Engineer: The target is the C-terminal domain-containing protein of the microcin J25-processing McjB type, from Vibrio, possibly just one domain of it.

Target sequence: MSNQLTEQDEIILLSFNQLNPKKVKLVACEPMPEQVRNRVGRNNIIQNQCYCNAAKSVLSLRWSKKLGSSVQYILGVADMGLGFHGHAWIEVDGVPHDPTFEILDKGIEGRKYFEVSRFTPDELDTFLDENKSIPPAFPDHAPRDSFDLSFWRTLKDKISLIDSECAA

The starting design, an 84-residue minibinder: MNEEIKKLLDELINLPEDDGEKVMEVYIKIAKALRELSPEDLVEVFEGVDELRRKNEDPKQIKQYLEALTNLVAYYIIIKEEEQ

Structure prediction before any mutation:
């Protein structure tokens, strides 16, 4: 059962991540099945490389006919104790998994993940080919309509100009 | 600026960084109180938070919370003016 967005979640998403809460999906990652974990483990999960870890996991799993009729690269943010931070994980046959935090024993139970976008294995391959083998990352490669960053920056600049005029 | 907001901001900037749960608790109290303010009061809060952000020497964590508050205040101003 995925957690519902709380008022606190929405405040954090808006203020720290500048994400529209209506454009994200809260998910709860589950422990990887043994067969998935064994396959993913062969990819040498590396600390602080969640985007690469997720990409390698998706590409490794796509070649196994038993382990995934559906494998996806998931891009978003995750709760890391001081707000939400960019993160990538995977989905296998509709079930979200986080190889990075699970294999490195950082804890997945109770952790909030907010999906922003996803890539099929083919889309991921195309992206890697076009992006010098660097996987999609948050915020750089999240869809622009998830953020509305240009709108918020413009308004923030307007408020700053008003402050200057009032102070002068 | 609104006295409740001012008191909470003072609490936020004086909290030890290693108490992240308490910092987030105070932050959320500020965010909720901001919802109730008029656009004019929100502009005043923006000015105060921005000043605190500029004066805050470190830690990086507090600066991130203050920057997040300026984003939130700006958002609430937009929403409230669009409701007119």
């Amino acid at each position: 059962m995925s957690n519902q967005l709380t008022e606190q979640d929405e405040i954090i998403l808006l203020s720290f991540n500048q994400l529209n809460p209506k454009k994200v999906k809260l998910v709860a990652c589950e422990p990887m099945p043994e067969q998935v974990r064994n396959r993913v483990g062969r990819n040498n999960i590396i600390q602080n490389q969640c985007y690469c870890n997720a990409a390698k996991s998706v590409l490794s799993l796509r070649w196994s006919k038993k382990l995934g009729s559906s494998v996806q690269y998931i891009l978003g943010v995750a709760d890391m104790g001081l707000g939400f931070h960019g993160h990538a994980w995977i989905e296998v046959d509709g079930v979200p998994h986080d190889p990075t935090f699970e294999i490195l024993d950082k804890g997945i139970e109770g952790r909030k993940y907010f999906e922003v976008s996803r890539f099929t294995p083919d889309e991921l391959d195309t992206f890697l080919d076009e992006n010098k083998s660097i996987p999609p990352a948050f915020p750089d490669h999240a869809p622009r309509d998830s953020f509305d960053l240009s709108f918020w920056r413009t308004l923030k600049d307007k408020i700053s100009l008003i402050d200057s005029e009032c102070a002068a | 600026m609104n006295e409740e907001i001012k008191k909470l901001l003072d609490e936020l900037i004086n909290l030890p960084e290693d108490d992240g749960e308490k910092v987030m608790e105070v932050y959320i109290k500020i965010a909720k109180a901001l919802r109730e303010l008029s656009p004019e009061d929100l502009v005043e809060v923006f000015e105060g938070v921005d000043e605190l952000r500029r004066k805050n020497e470190d830690p990086k964590q507090i600066k991130q919370y203050l920057e997040a508050l300026t984003n939130l205040v700006a958002y609430y101003i937009i929403i409230k003016e669009e409701e007119q």

Where does it sit?

Analyst: Binder helices 2 and 4 cover a target helix bearing acidic E7, polar S15 and hydrophobic I11, L14 and F16. Binder helices 3 and 4 also reach the target stretch from F151 to D163. All structures and binding effects here are computed, with no experimental test.

Engineer: What does R35W/Y76F do to the starting design?

Analyst: It is predicted to destabilize the complex. Binder R35 forms a salt bridge with target E7, which uncharged tryptophan cannot replace, and F76 loses tyrosine's faint contact with target I11. The binder also shifts. The lost charge pair is a plausible cause, though the mutations are not separated.

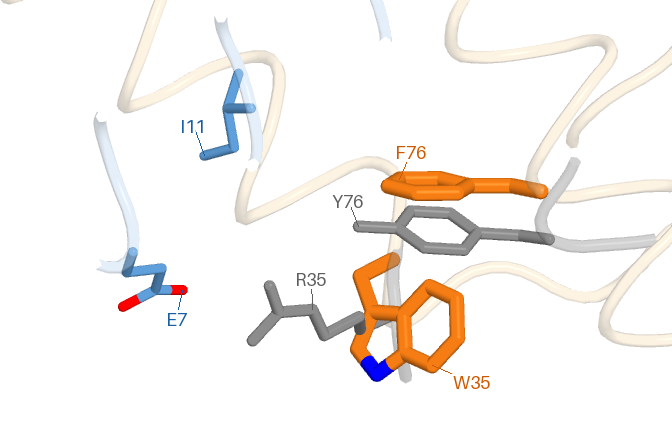
R35W/Y76F near target E7 and I11, with old side chains gray, new ones orange and target residues blue. Each close-up shows one of several predicted models, with close polar atoms joined by dashes; some don't hold up in repeat predictions, and the text doesn't count them.

Engineer: And E67Y/N71Y?

Analyst: Predicted stability is about unchanged, so the starting design stays. Y71 still lies against target Q18 and W152, but the asparagine's hydrogen bonds to target K156 and the S15 backbone disappear, as does E67's salt bridge to K156. New contacts, binder M24 with target F16 and binder E81 with target K158, may compensate.

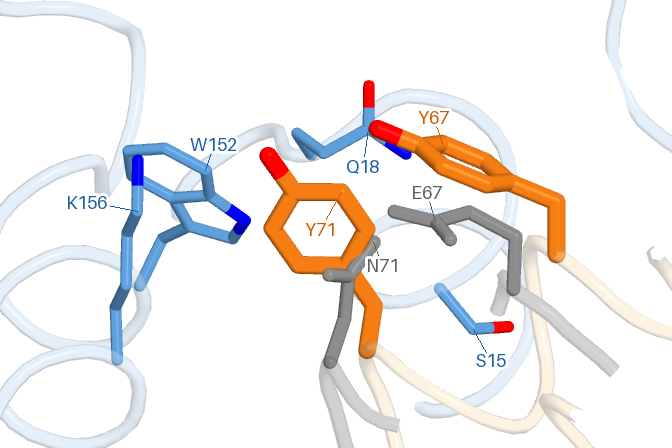
E67Y/N71Y with target S15, Q18, W152 and K156.

Engineer: What about A31G/S38N/A68G?

Analyst: This candidate is predicted to stabilize the complex and becomes the best design so far. The glycines only graze what the alanines rested against: target I11 for position 31, S15 and F16 for 68. Position 38, in a loop, makes no lasting contact either way. Meanwhile binder Y27 gains packing against target I11 and S15, and R35 adds a salt bridge to target E10. Glycine usually costs helix stability, but removing methyl groups may let these surfaces settle closer. No single mutation can be credited.

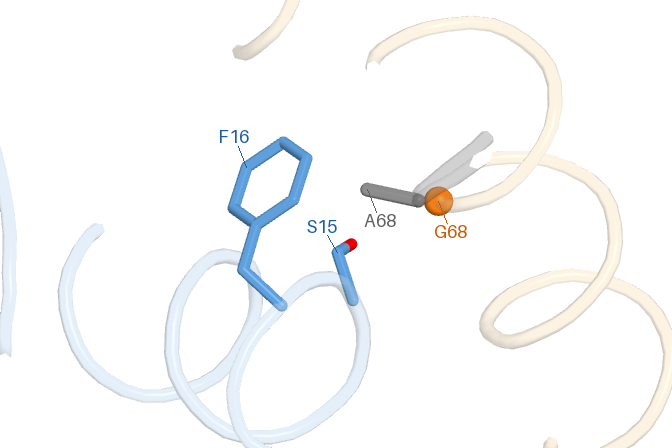
A68G beside target S15 and F16.

Engineer: Building on that, K32I/R35K?

Analyst: The prediction is a destabilized complex. I32 only brushes target E7 and I11, whereas lysine lay along E7. K35 keeps the salt bridge to E7 but loses the one to target E10. Arginine's broader charged group may be better at spanning both acids.

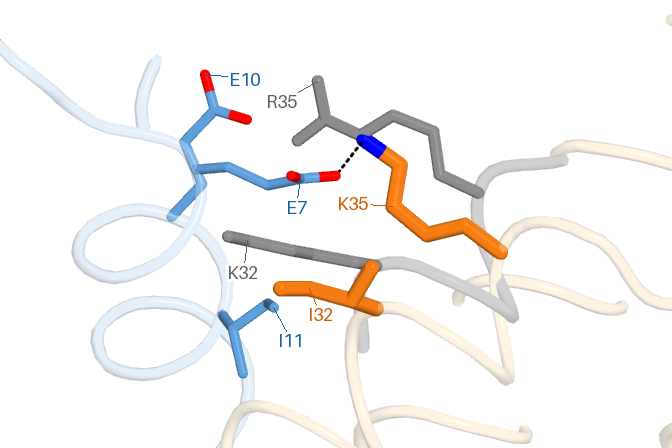
K32I/R35K with target E7, E10 and I11.

Engineer: How does Y27L/D50T fare?

Analyst: It too is predicted to destabilize the complex. Binder Y27 covers target I11, S15 and F16 and hydrogen-bonds to S15; leucine has no hydroxyl and hardly reaches them. The binder shifts, and its N71 loses the bond to the S15 backbone. Neither residue at 50 holds a target contact, so suspicion falls on Y27L.

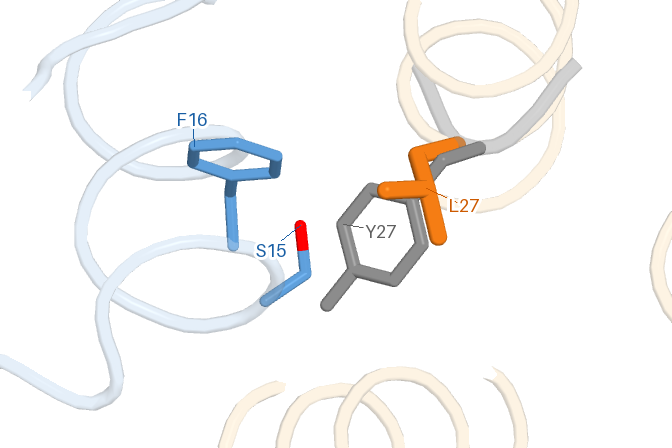
Y27L near target S15 and F16, with the old binder laid onto the new pose.

Engineer: What happens with E67H/L72F?

Analyst: A large destabilization is predicted. Binder E67 has no lasting contact in the best design so far, while L72 nestles against target I11 and L14. A bulky phenyl ring may not fit there, but the candidate cannot be placed reliably, so its contacts are unknown.

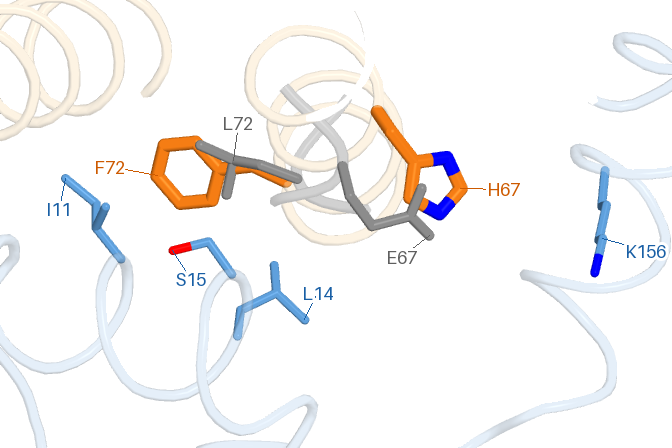
E67H/L72F with target I11, L14, S15 and K156.

Engineer: And Y27H/E36K/A74S?

Analyst: Stability is predicted to stay about level, and nothing is carried forward. H27 keeps only target F16, S74 trades target W152 and L155 for F151, and position 36 stays out of contact. In the shifted arrangement, binder V23 and M24 meet F16 and Y75 meets target P21. These gains may offset the losses, so tyrosine at 27 does not appear indispensable.

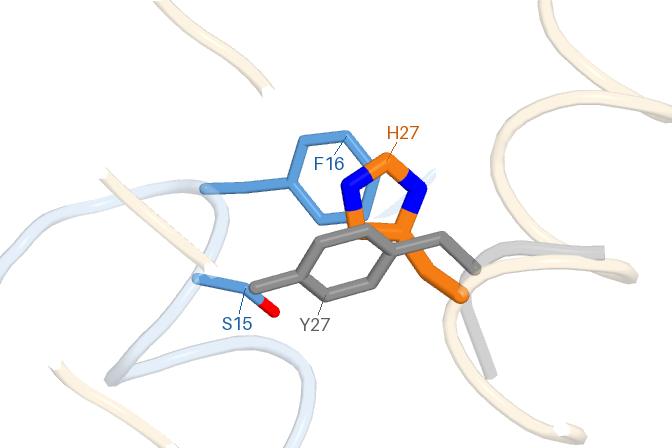
Y27H near target S15 and F16, with the old binder laid onto the new pose.

Engineer: What does R54K/E67Q change?

Analyst: Very little in predicted stability, so the best design so far stands. Neither binder position holds a target contact before or after, which fits their tolerance of these conservative mutations.

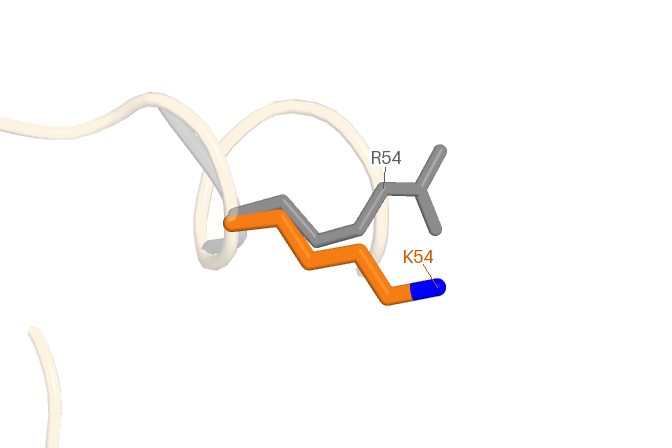
R54K, with the old binder laid onto the new pose and no target residue close enough to draw.

Engineer: How about A74L/Y75F/I77P?

Analyst: Together they are predicted to destabilize the complex severely, and no trustworthy arrangement emerges. Binder A74 sits against target W152 and L155, where leucine might crowd, and Y75 against target L14. I77 has no lasting contact, but proline lacks a backbone amide hydrogen and could disrupt helix 4. The causes cannot be separated.

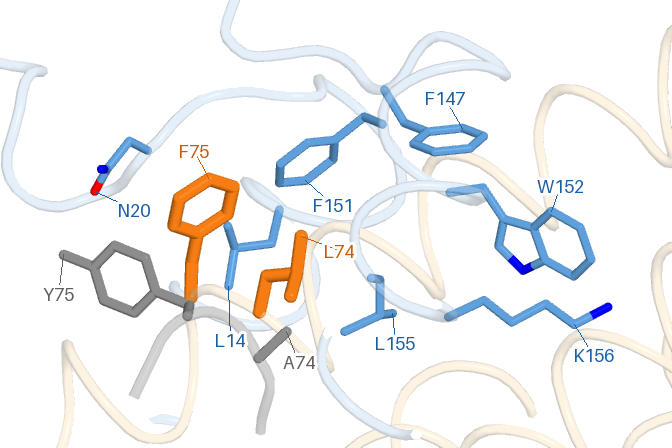
A74L/Y75F amid target L14, N20, F147, F151, W152, L155 and K156.

Engineer: And K32Q/F46Y/T70E?

Analyst: The complex is predicted to be destabilized. Q32 stays against target E7 and adds a hydrogen bond, but Y46 loses phenylalanine's contact with target I159. Position 70 makes no lasting contact either way. The lost hydrophobic contact may matter, as may adding negative charge against an acidic target.

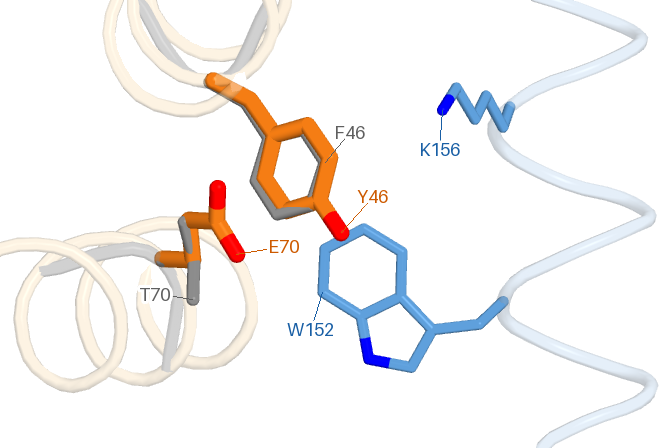
F46Y/T70E near target W152 and K156, with the old binder laid onto the new pose.

Engineer: What is the outcome for I28V/L72F?

Analyst: It is predicted to destabilize the complex greatly, leaving its geometry uncertain. Binder I28 rests on target Q8, I11 and I12, and valine would shorten that reach. L72F, beside target I11 and L14, has now appeared in two such candidates, which strengthens the case for crowding.

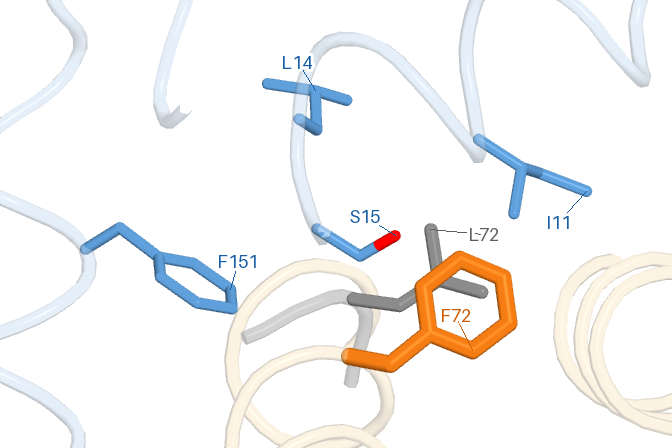
L72F with target I11, L14, S15 and F151.

Engineer: And K32V/F46Y?

Analyst: No appreciable change in stability is predicted, and it is not kept. V32 only skims target E7 and I11. As the binder shifts, Y46 retains target I159, adds I162 and hydrogen-bonds to D163, while binder N71 loses its bond to the target S15 backbone. Tyrosine at 46 can thus be accommodated, depending on the accompanying mutations.

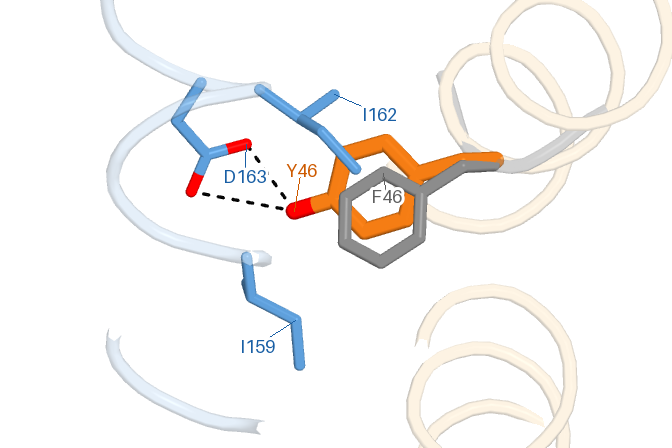
F46Y with target I159, I162 and D163, the old binder laid onto the new pose.

Engineer: What about K32R/G68D/I77M?

Analyst: Strong destabilization is predicted, with no dependable placement. K32R preserves the charge near target E7, and I77 has no lasting contact to lose. G68 lies right by target S15 and F16, so aspartate could force bulk and charge into a tight space. That is the likeliest explanation, though unconfirmed.

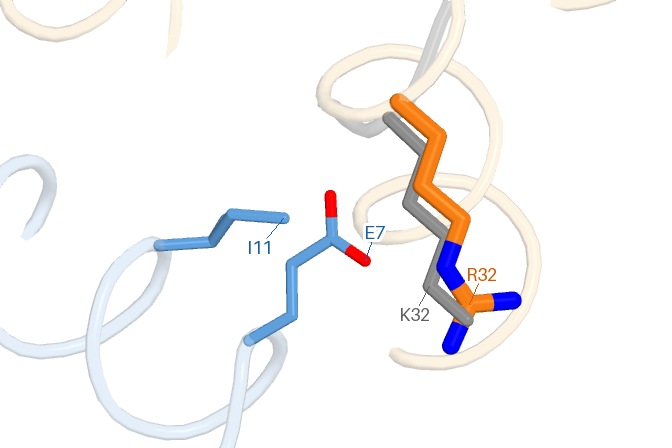
K32R near target E7 and I11, with the variant laid onto the earlier design's pose.

Engineer: How does A74S/I79E do?

Analyst: The pair is predicted to stabilize the complex, making it the best design so far. Position 74 moves from target W152 and L155 to S150 and F151 as the binder shifts, and binder D50 now pairs with target K158. Position 79 makes no lasting contact either way. Small, polar serine may suit the new setting, but A74S also appeared in a neutral candidate, so it cannot take the credit alone.

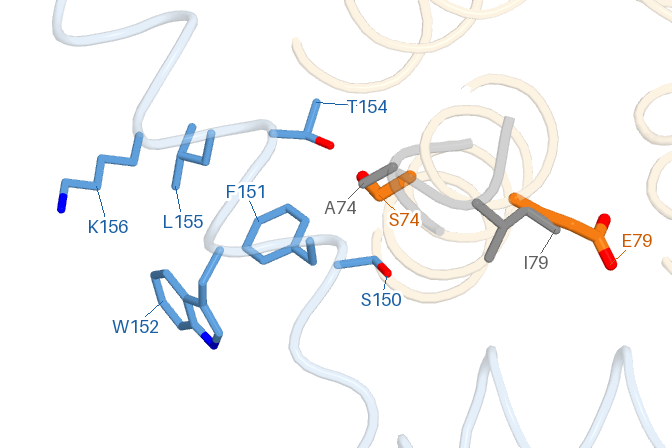
A74S/I79E with target S150, F151, W152, T154, L155 and K156.

Engineer: From there, D50S/Y76L?

Analyst: Predicted stability hardly moves, and neither mutation is kept. S50 gives up the salt bridge to target K158, and L76 the faint contact with target I11, while binder R35 regains packing against target E7. The bridge therefore seems dispensable here.

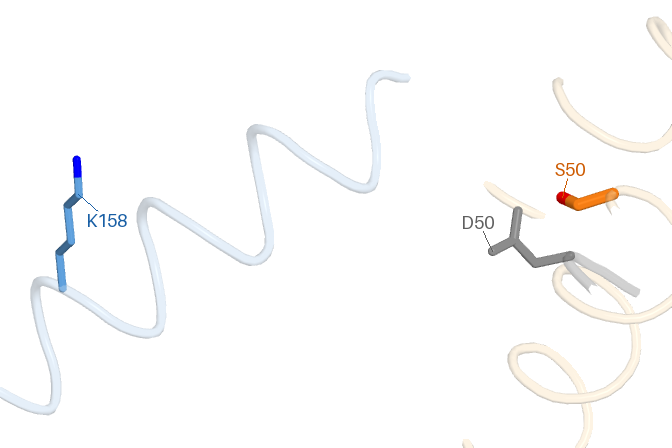
D50S beside target K158.

Engineer: And Y27F/L72F?

Analyst: This is predicted to destabilize the complex sharply, with contacts too uncertain to describe. F27 lacks the hydroxyl that bonds to target S15, but the earlier histidine candidate lost that bond without an overall penalty. L72F, next to target I11 and L14, is again the stronger suspect, though it never appears alone.

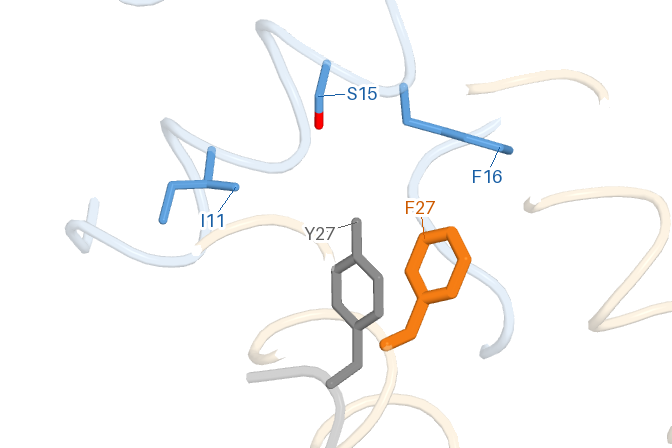
Y27F with target I11, S15 and F16.

Engineer: What does D50E/L72A do?

Analyst: It is predicted to destabilize the complex heavily. A72 loses target I11 and scarcely reaches L14. The binder shifts, and its Y27 loses target I11, F16 and the hydrogen bond to S15. E50 drops the bridge to target K158, but that loss was tolerated with serine, pointing to an underfilled space at 72.

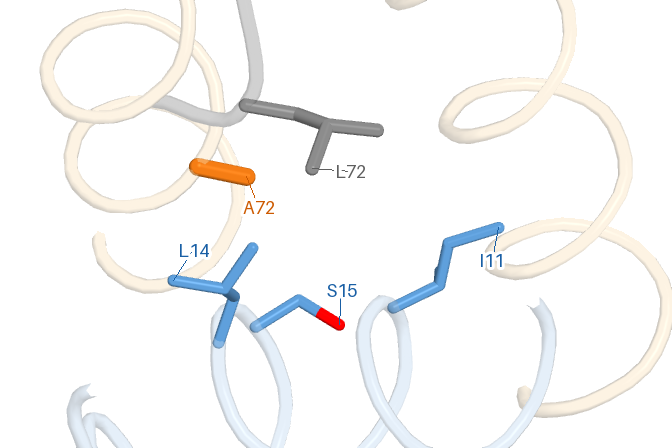
L72A with target I11, L14 and S15.

Engineer: Which design comes out best overall?

Analyst: The one carrying A31G/S38N/A68G/A74S/I79E, with a confidently modelled interface and a complex predicted to be far more stable than the starting one.

Final sequence: MNEEIKKLLDELINLPEDDGEKVMEVYIKIGKALRELNPEDLVEVFEGVDELRRKNEDPKQIKQYLEGLTNLVSYYIIEKEEEQ

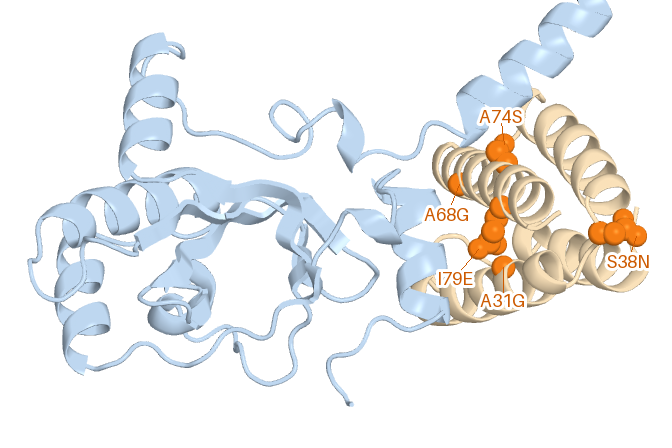
The whole final complex, target pale blue and binder pale orange, with side chains that differ from the start as orange spheres.

Engineer: So what does this target want from a binder?

Analyst: The predictions favor a closely fitted hydrophobic face over target I11, L14 and F16, supplied by binder M24, Y27, I28, Y65, L72 and Y75. Leucine at 72 looks especially important, since every candidate with a larger or smaller residue there fares much worse. At 27 they favor a ring, with tyrosine also bonding to target S15. Binder N71 and the G68 backbone add hydrogen bonds to that same serine.

They also favor small residues at 31, 68 and 74, arginine at 35 facing the target's acidic E7 and E10, and hydrophobic F46 and I78 against the target's S150 to K158 stretch. Positions 50, 54 and 67 appear more forgiving. They argue against resizing L72, replacing R35, putting bulk or charge at 68 and placing proline in helix 4, although each warning rests on mutations made in combination.